Side-chain replacements in a nanobody against a bacterial SH3 domain

The surface we are looking at belongs to an SH3 domain-containing protein from Enterobacterales. Our starting nanobody covers a set of strands bearing aromatic, polar and acidic side chains, along with the neighboring loops and the edge of an acidic helix. All the structures and outcomes here are predictions from a model, and none comes from an experiment.

The target sequence is MKALIILLLSFSPMISHAEDYCSSVSDKADTERAIIPSSDSGYKVSGKGRAYFYSAPDEKCAIKNLFIIPGDLVNASADYNNYTYIMYFTKDGKDVEGWVKSNQLTPTGTGIGPSDNN

The starting nanobody is QVQLQESGGGLVQAGGSLRLSCAASGNLRNVLMMGWYRQAPGKEREFVAGINKYGLIRYADSVKGRFTISRDNAKNTVYLQMNSLKPEDTAVYYCAVRKSSVLDYNKYYYYWGQGTQVTVSS

Predicted structure:
Amino acid sequence: MKALIILLLSFSPMISHAEDYCSSVSDKADTERAIIPSSDSGYKVSGKGRAYFYSAPDEKCAIKNLFIIPGDLVNASADYNNYTYIMYFTKDGKDVEGWVKSNQLTPTGTGIGPSDNN
Amino acid sequence: QVQLQESGGGLVQAGGSLRLSCAASGNLRNVLMMGWYRQAPGKEREFVAGINKYGLIRYADSVKGRFTISRDNAKNTVYLQMNSLKPEDTAVYYCAVRKSSVLDYNKYYYYWGQGTQVTVSS
């Protein structure tokens, strides 16, 4: 008699493994992050090269082919573990949001609020 | 599944005010943003205001200083206070929730309310 147990192990753990890890990191970040107020939210991508998005603040959680470039203006909302959670508003009206390595961002000294001129 | 219930639309004279509400229910895990979009006749749906899971607020340039988004986390409800209304604000206003995809994080799932009509007469 062949055991049915082997098939159950093959399907569930492999597909959900990377999602479960990054989801658990994201859950921890959601409770332990430092909040950046909207008034201090202005940042730009600095340095050289692409700034990649991460689904959670961890090297294993990079989002494939999703990035911003030096000079791009973003709004930050949280810091955790040397990552900053940012929102990037594209010219076509779409938002992109996620974690970016903090060392690729520089504050602009601007923010978001009523009558914001920036 | 996310369900969105909008209220507060109607007819108002230019210079007047309206307050929209949107109560969210269902599976609210992995919500990235809640907000408001609008669609005028013959135009594409456009962003109005949003608040992300960490409290960052954004407004479209056309509504800055006139509209205020707020959130009651205990009720999973977002509000849009619309002041100094103009005929150009006439549109169907949609509440939106954005969630990340569980299979591919760079894909978003959007959930929409049925929309509420706002009509601003001159």

We number each chain sequentially, without an antibody numbering scheme. At the start, the nanobody's CDR2 places Tyr54 among target residues that include Ile35, Tyr85 and Trp99, while its Lys53 pairs with the target's Asp30. From CDR3, Arg98 forms salt bridges to the target's Asp95 and Glu97.

Replacements are always in the nanobody. Each mutant is made from, and compared with, the best design so far, which we call the reference.

1. We begin with L56F in CDR2 and N106M in CDR3, and predicted binding is about the same. Leu56 lies against the target's Ser38, Asn75 and Ser77; phenylalanine keeps Asn75 and trades those serines for Ser41, Met87 and Ile112. Asn106 only grazes the target's Ile63, Lys64 and Leu66, whereas methionine settles against Leu66. The new nonpolar contacts bring no net gain, and we keep the starting design.

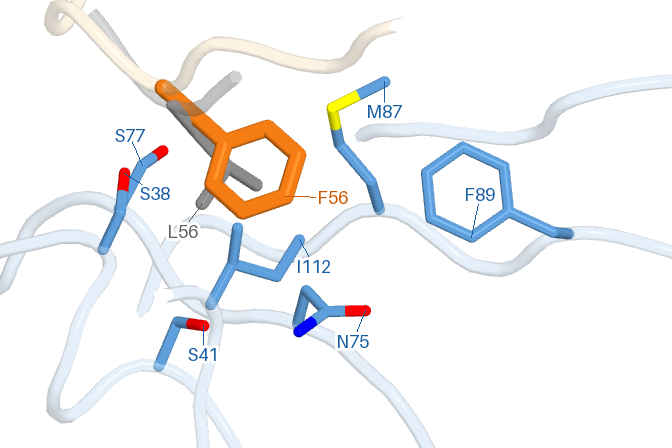
L56F near the target's Asn75, Met87 and Ile112, with the old side chain in gray, the new one in orange and target residues in blue. Here and below, any dashes link polar atoms that lie close in one sampled model; a bond that most other predictions lack is treated as absent in the text.

2. Next come I57L in CDR2 and V102M in CDR3, a pair predicted to boost binding. Ile57 just brushes the target's Ser38 and Ile112, while Leu57 hydrogen-bonds to Ser38 through its backbone. Val102 has no stable partner, and the longer methionine comes just within reach of Glu19 and Ser23 in the target's helix. Either replacement could be responsible, and both enter the new reference.

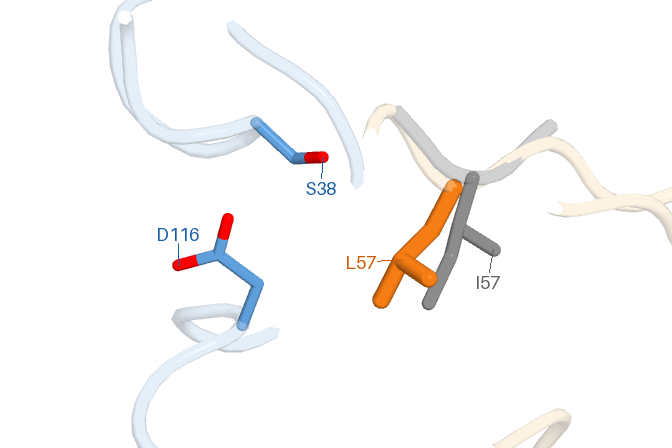
I57L beside the target's Ser38 and Asp116.

3. With L56F and, in CDR3, Y108E, predicted binding is weaker. Phe56 again reaches the target's Met87 and Ile112. Tyr108 rests against the target's Val96 and Glu97 and hydrogen-bonds to the Glu97 backbone; glutamate gives all that up for a faint touch on Asp95. The nanobody's Arg58 gains a salt bridge to Asp95, but it and Leu57 each lose a hydrogen bond. This pair alone cannot tell us which replacement is costly, and we keep neither.

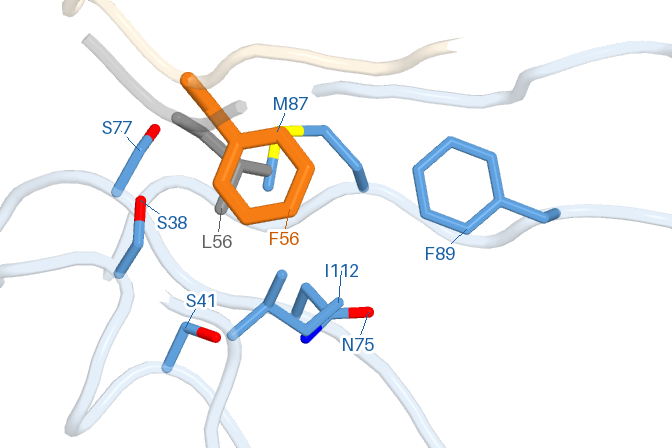
L56F among the target's Ser41, Asn75, Met87 and Ile112.

4. Y108E by itself is expected to reduce affinity. The tyrosine's contacts with the target's Val96 and Glu97 vanish, and the glutamate finds no lasting partner. Losing the ring and its hydrogen bond probably accounts for this, and a negative charge near Asp95 and Glu97 may add to the cost. This replacement could therefore explain the previous result as well. Tyr108 stays.

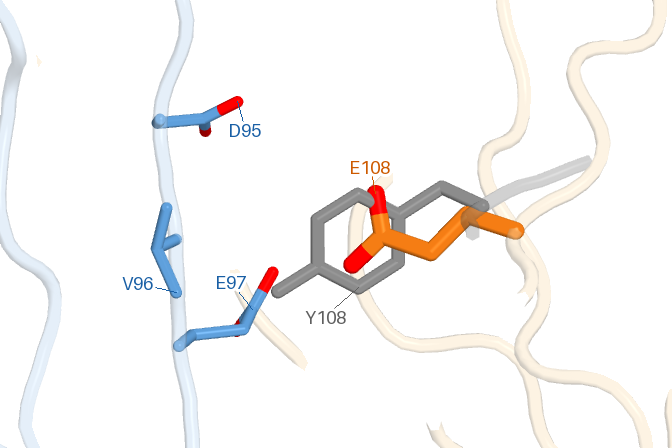
Y108E next to the target's Asp95, Val96 and Glu97.

5. S100T, in CDR3, leaves predicted binding essentially unchanged. Neither serine nor threonine makes a persistent contact with the target, so the extra methyl group presumably has nothing to work with. Elsewhere, the nanobody's Arg58 loses its hydrogen bond to the target's Asn75 at no evident cost. The reference stands.

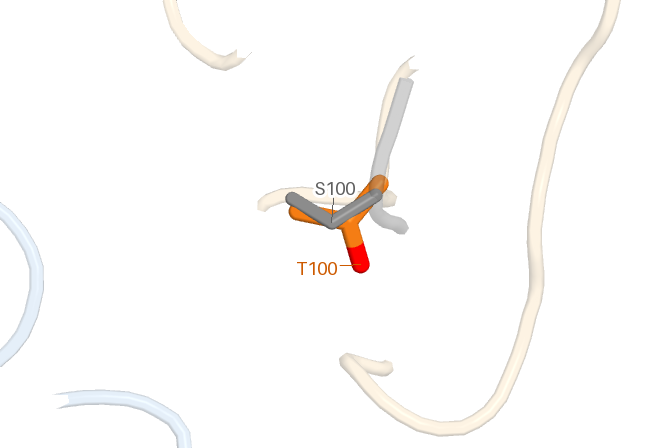
S100T, with no target residue near enough to be drawn.

6. In CDR1 we have L32Y, and this mutant is predicted to bind worse. Leu32 leans on the target's Glu97; tyrosine keeps that contact and adds Tyr85. Meanwhile, the nanobody's Leu56 picks up Met87 and its Arg58 lets go of Ile112. These contacts do not readily explain the loss, though a larger, more polar side chain may fit this spot poorly. We retain leucine.

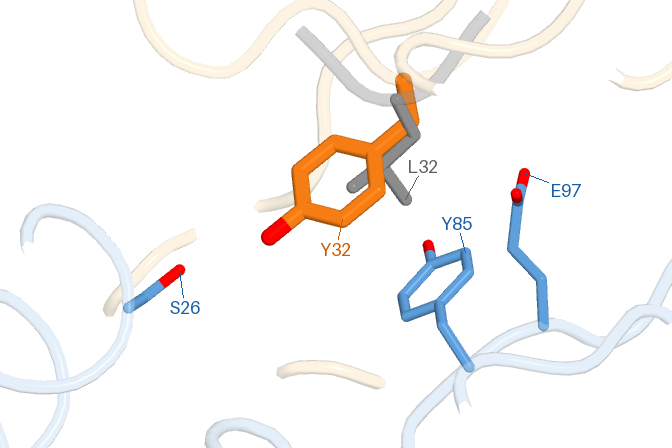
L32Y with the target's Ser26, Tyr85 and Glu97.

7. Back in CDR3, K107P is expected to enhance affinity. The lysine has no regular partner, whereas proline sits against the target's Ile63. Its nonpolar ring suits an isoleucine neighbor, and its restricted backbone may steady the loop. CDR2 adjusts too: Lys53 gains a hydrogen bond to the target's Ser26, while Leu57 and Arg58 lose theirs to Ser38 and Asn75. The benefit may thus involve more than one contact. This mutant becomes the reference.

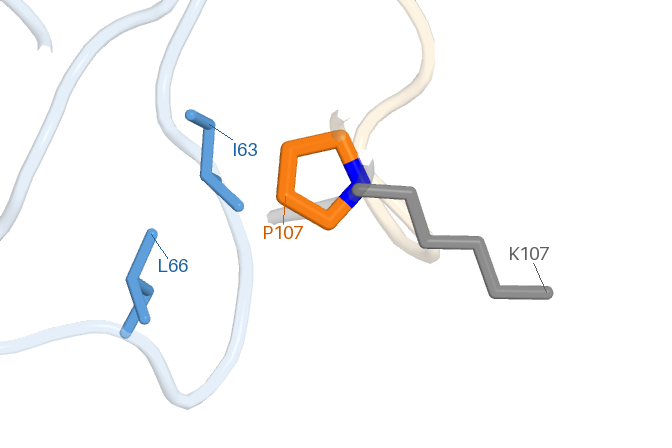
K107P near the target's Ile63 and Leu66, with the old binder laid onto the new pose.

8. For Y108R, predicted binding is much weaker. A positive charge might seem a natural match for the target's Asp95 and Glu97, yet arginine makes no stable contact. The tyrosine's hold on Val96 and the Glu97 backbone is gone, and the nanobody's Asp104 also loses its backbone hydrogen bond with the target's Lys64. Since both charges fare badly here, we infer that the tyrosine's shape and hydrogen bond are what count. The reference is unchanged.

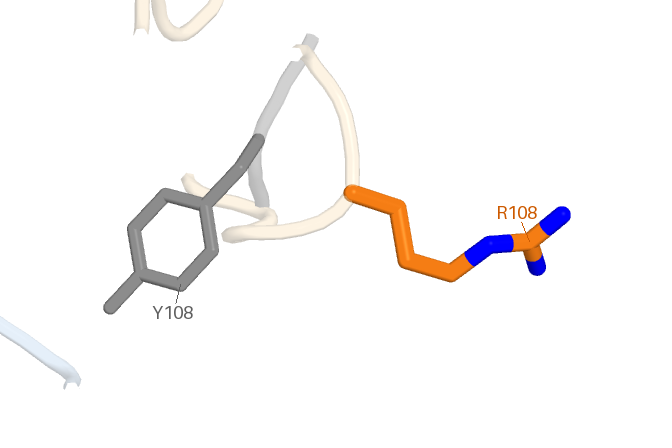
Y108R, with the old binder laid onto the new pose and no target residue close enough to draw.

9. L32R is predicted to diminish binding sharply. Arginine keeps the leucine's contact with the target's Glu97 and adds a hydrogen bond to its backbone, but the nanobody shifts on the target. In CDR3, Arg98 loses packing with Glu97, Met102 leaves Ser23, and Asp104 loses its backbone bond to Lys64. Taken with the tyrosine result, this suggests that position 32 has little tolerance for bigger, more polar side chains. Leu32 remains.

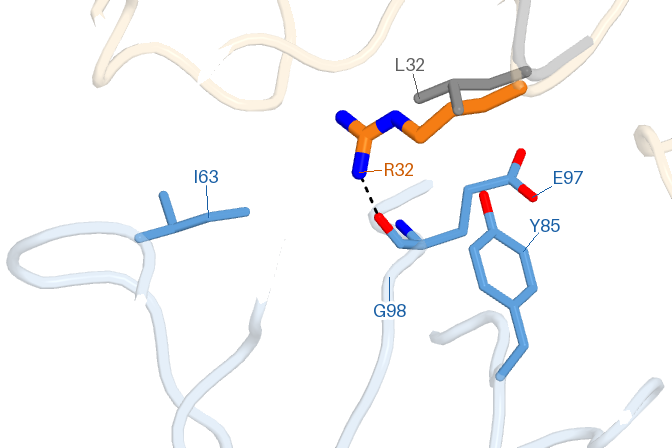
L32R among the target's Ile63, Tyr85, Glu97 and Gly98.

10. M102V restores the original valine, and the mutant is predicted to bind far worse. In the current reference, Met102 nestles against the target's Cys22, Ser23 and Ser55; valine contacts only Glu19. The backbone bond between the nanobody's Asp104 and the target's Lys64 disappears again. A long, flexible, nonpolar side chain seems to anchor CDR3 where a short, branched one cannot. Here we see the value of methionine in isolation, and we keep it.

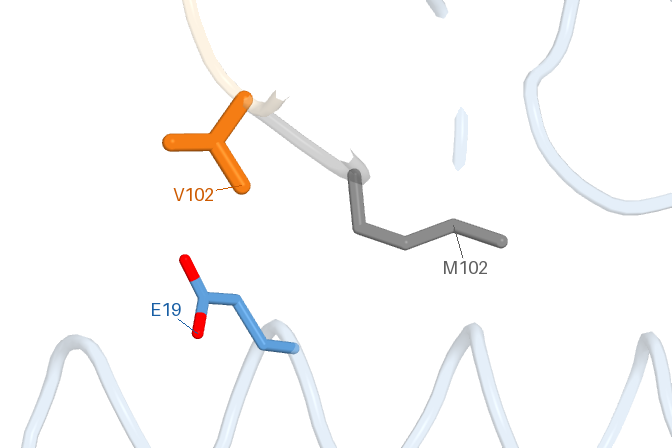
M102V beside the target's Glu19, with the old binder laid onto the new pose.

11. With R58W in CDR2, expected affinity hardly moves. Arginine lies along the target's Met87 and Phe89, and tryptophan touches only Phe89. Both can offer a flat face to an aromatic ring, which may be why the positive charge is dispensable. We stay with Arg58.

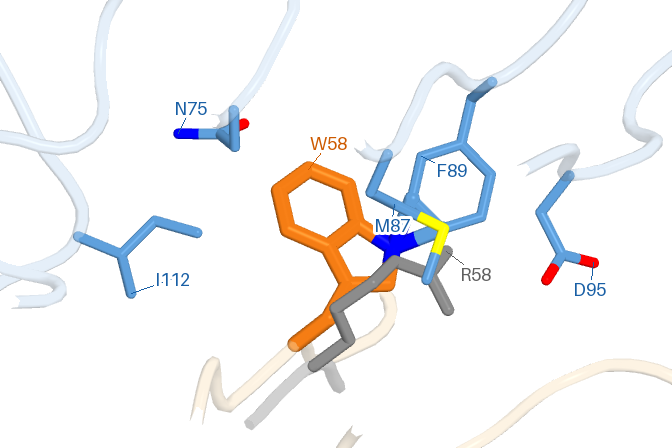
R58W near the target's Met87, Phe89 and Asp95.

12. The CDR1 replacement R29K makes no appreciable difference to predicted binding. Arginine forms a salt bridge with Asp27 in the target's helix, and lysine does the same. Apparently either positive group will serve. The reference keeps its arginine.

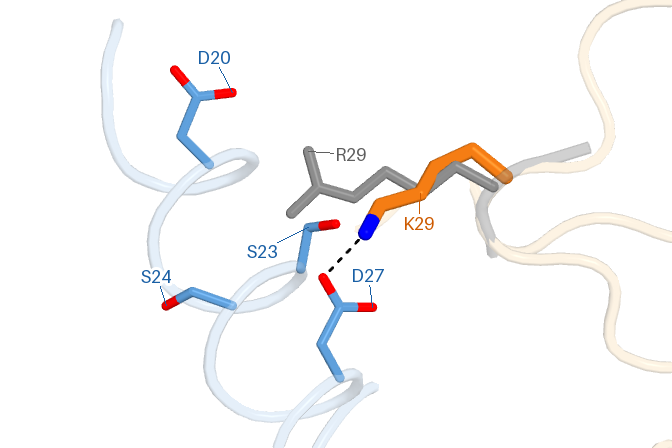
R29K facing the target's Ser23, Ser24 and Asp27.

13. Combining R29N with L103V, in CDR3, is predicted to diminish binding. The short, neutral asparagine loses the salt bridge to the target's Asp27, while valine preserves the leucine's contact with Glu19. The nanobody's Tyr37 gains a hydrogen bond to Asp95, and its Met102 slips away from Ser55. The missing salt bridge is a plausible cause, but we cannot separate the two replacements. Neither is carried forward.

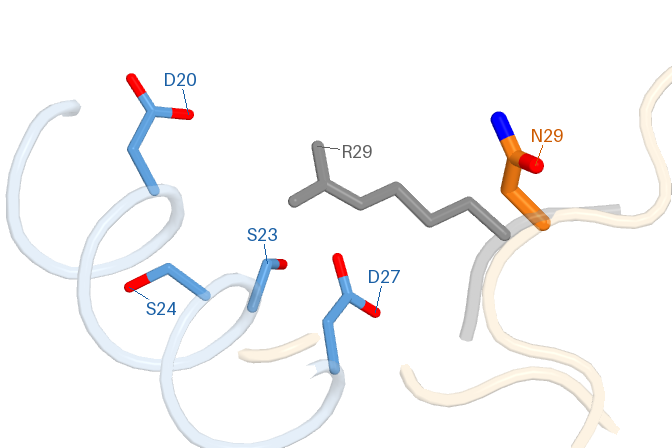
R29N facing the target's Asp20, Ser23 and Asp27.

14. L57P is predicted to bind about as well as the reference. Leu57 now touches Asn117 and Asn118 at the end of the target chain, whereas proline only skims Ser38 and Ile112. The nanobody's Arg29 also gains a contact with Ser23. Those chain-end contacts appear to be worth little, and we leave Leu57 in place.

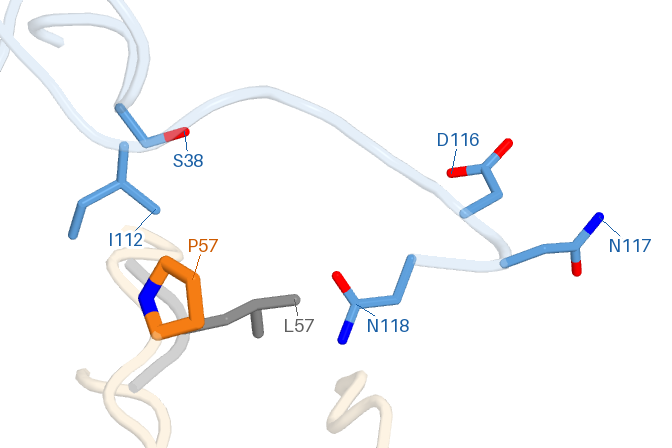
L57P with the target's Ser38, Ile112, Asn117 and Asn118.

15. Now L56F comes on its own, and predicted binding is stronger. Leucine here contacts the target's Ser38, Asn75, Ser77, Met87 and Ile112, and phenylalanine retains all but Ser77. The nanobody's Tyr59 gains Asn117, while its Lys53 loses the hydrogen bond to Ser26. The partners alone do not explain the gain, but a broader ring may cover Met87 and Ile112 more fully. Its earlier appearances came with other replacements and on other backgrounds, which may have hidden a benefit. This is our new reference.

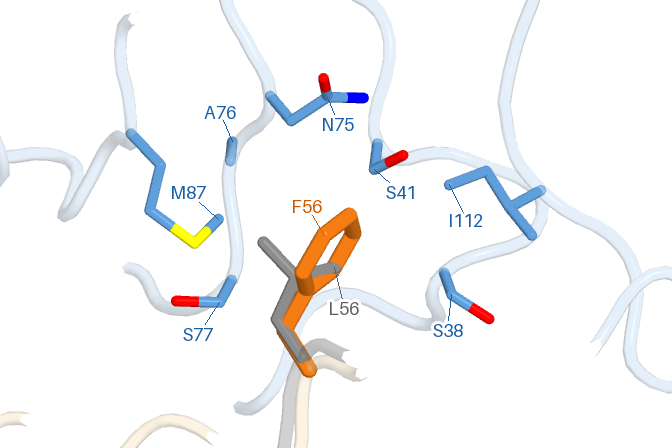
L56F among the target's Ser38, Asn75, Met87 and Ile112.

16. F56N is expected to reduce affinity. Asparagine makes a hydrogen bond to the target's Ser77 but gives up the ring's contacts with Ser38, Asn75, Met87 and Ile112. The nanobody's Tyr54 also loses touch with Ile35. With phenylalanine ahead of both leucine and asparagine on this background, the site appears to reward nonpolar bulk. We keep Phe56.

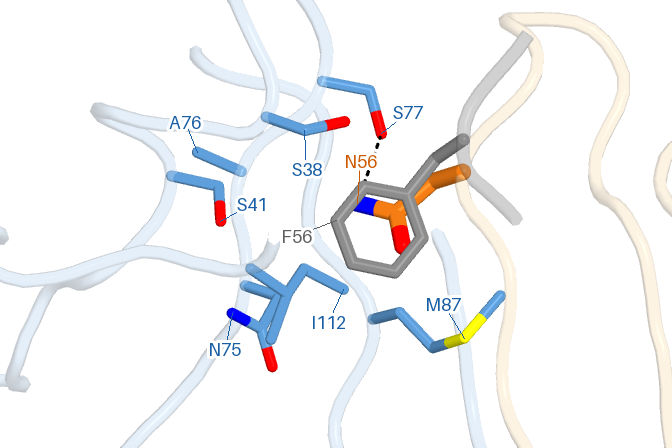
F56N near the target's Asn75, Ser77, Met87 and Ile112.

The best design overall is mutant 15, which carries L56F, I57L, V102M and K107P. It is predicted to bind far better than the starting nanobody, and its modelled interface is a confident one.

Its sequence is QVQLQESGGGLVQAGGSLRLSCAASGNLRNVLMMGWYRQAPGKEREFVAGINKYGFLRYADSVKGRFTISRDNAKNTVYLQMNSLKPEDTAVYYCAVRKSSMLDYNPYYYYWGQGTQVTVSS

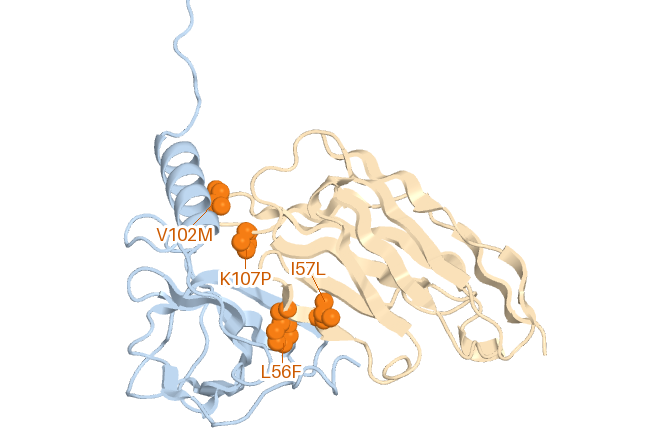
The whole final complex, with the target in pale blue, the nanobody in pale orange and the side chains that differ from the start as orange spheres.

So what does this target want from a binder? In CDR3, the predictions favor methionine at 102 against the target's Cys22, Ser23 and Ser55, proline at 107 against Ile63, and tyrosine at 108 against Val96 and the Glu97 backbone. The backbone bond from the nanobody's Asp104 to the target's Lys64 also seems worth protecting, since it is lost in all three of the largest predicted drops.

In CDR2, they favor an aromatic ring at 56, over the target's Met87 and Ile112. The nanobody's Lys53 and Tyr54, both bonded to Asp30, and its Arg98, paired with Glu97, are central to the modelled interface, though we never vary them. In CDR1, the predictions favor a compact leucine at 32 and probably a positive charge at 29 for the target's Asp27. Positions 57, 58 and 100 tolerate the alternatives we try.

They argue against either charge at 108, larger and more polar side chains at 32, a short side chain at 102 and a small polar one at 56. On this surface, a new hydrogen bond does not make up in predicted binding for the loss of a good fit.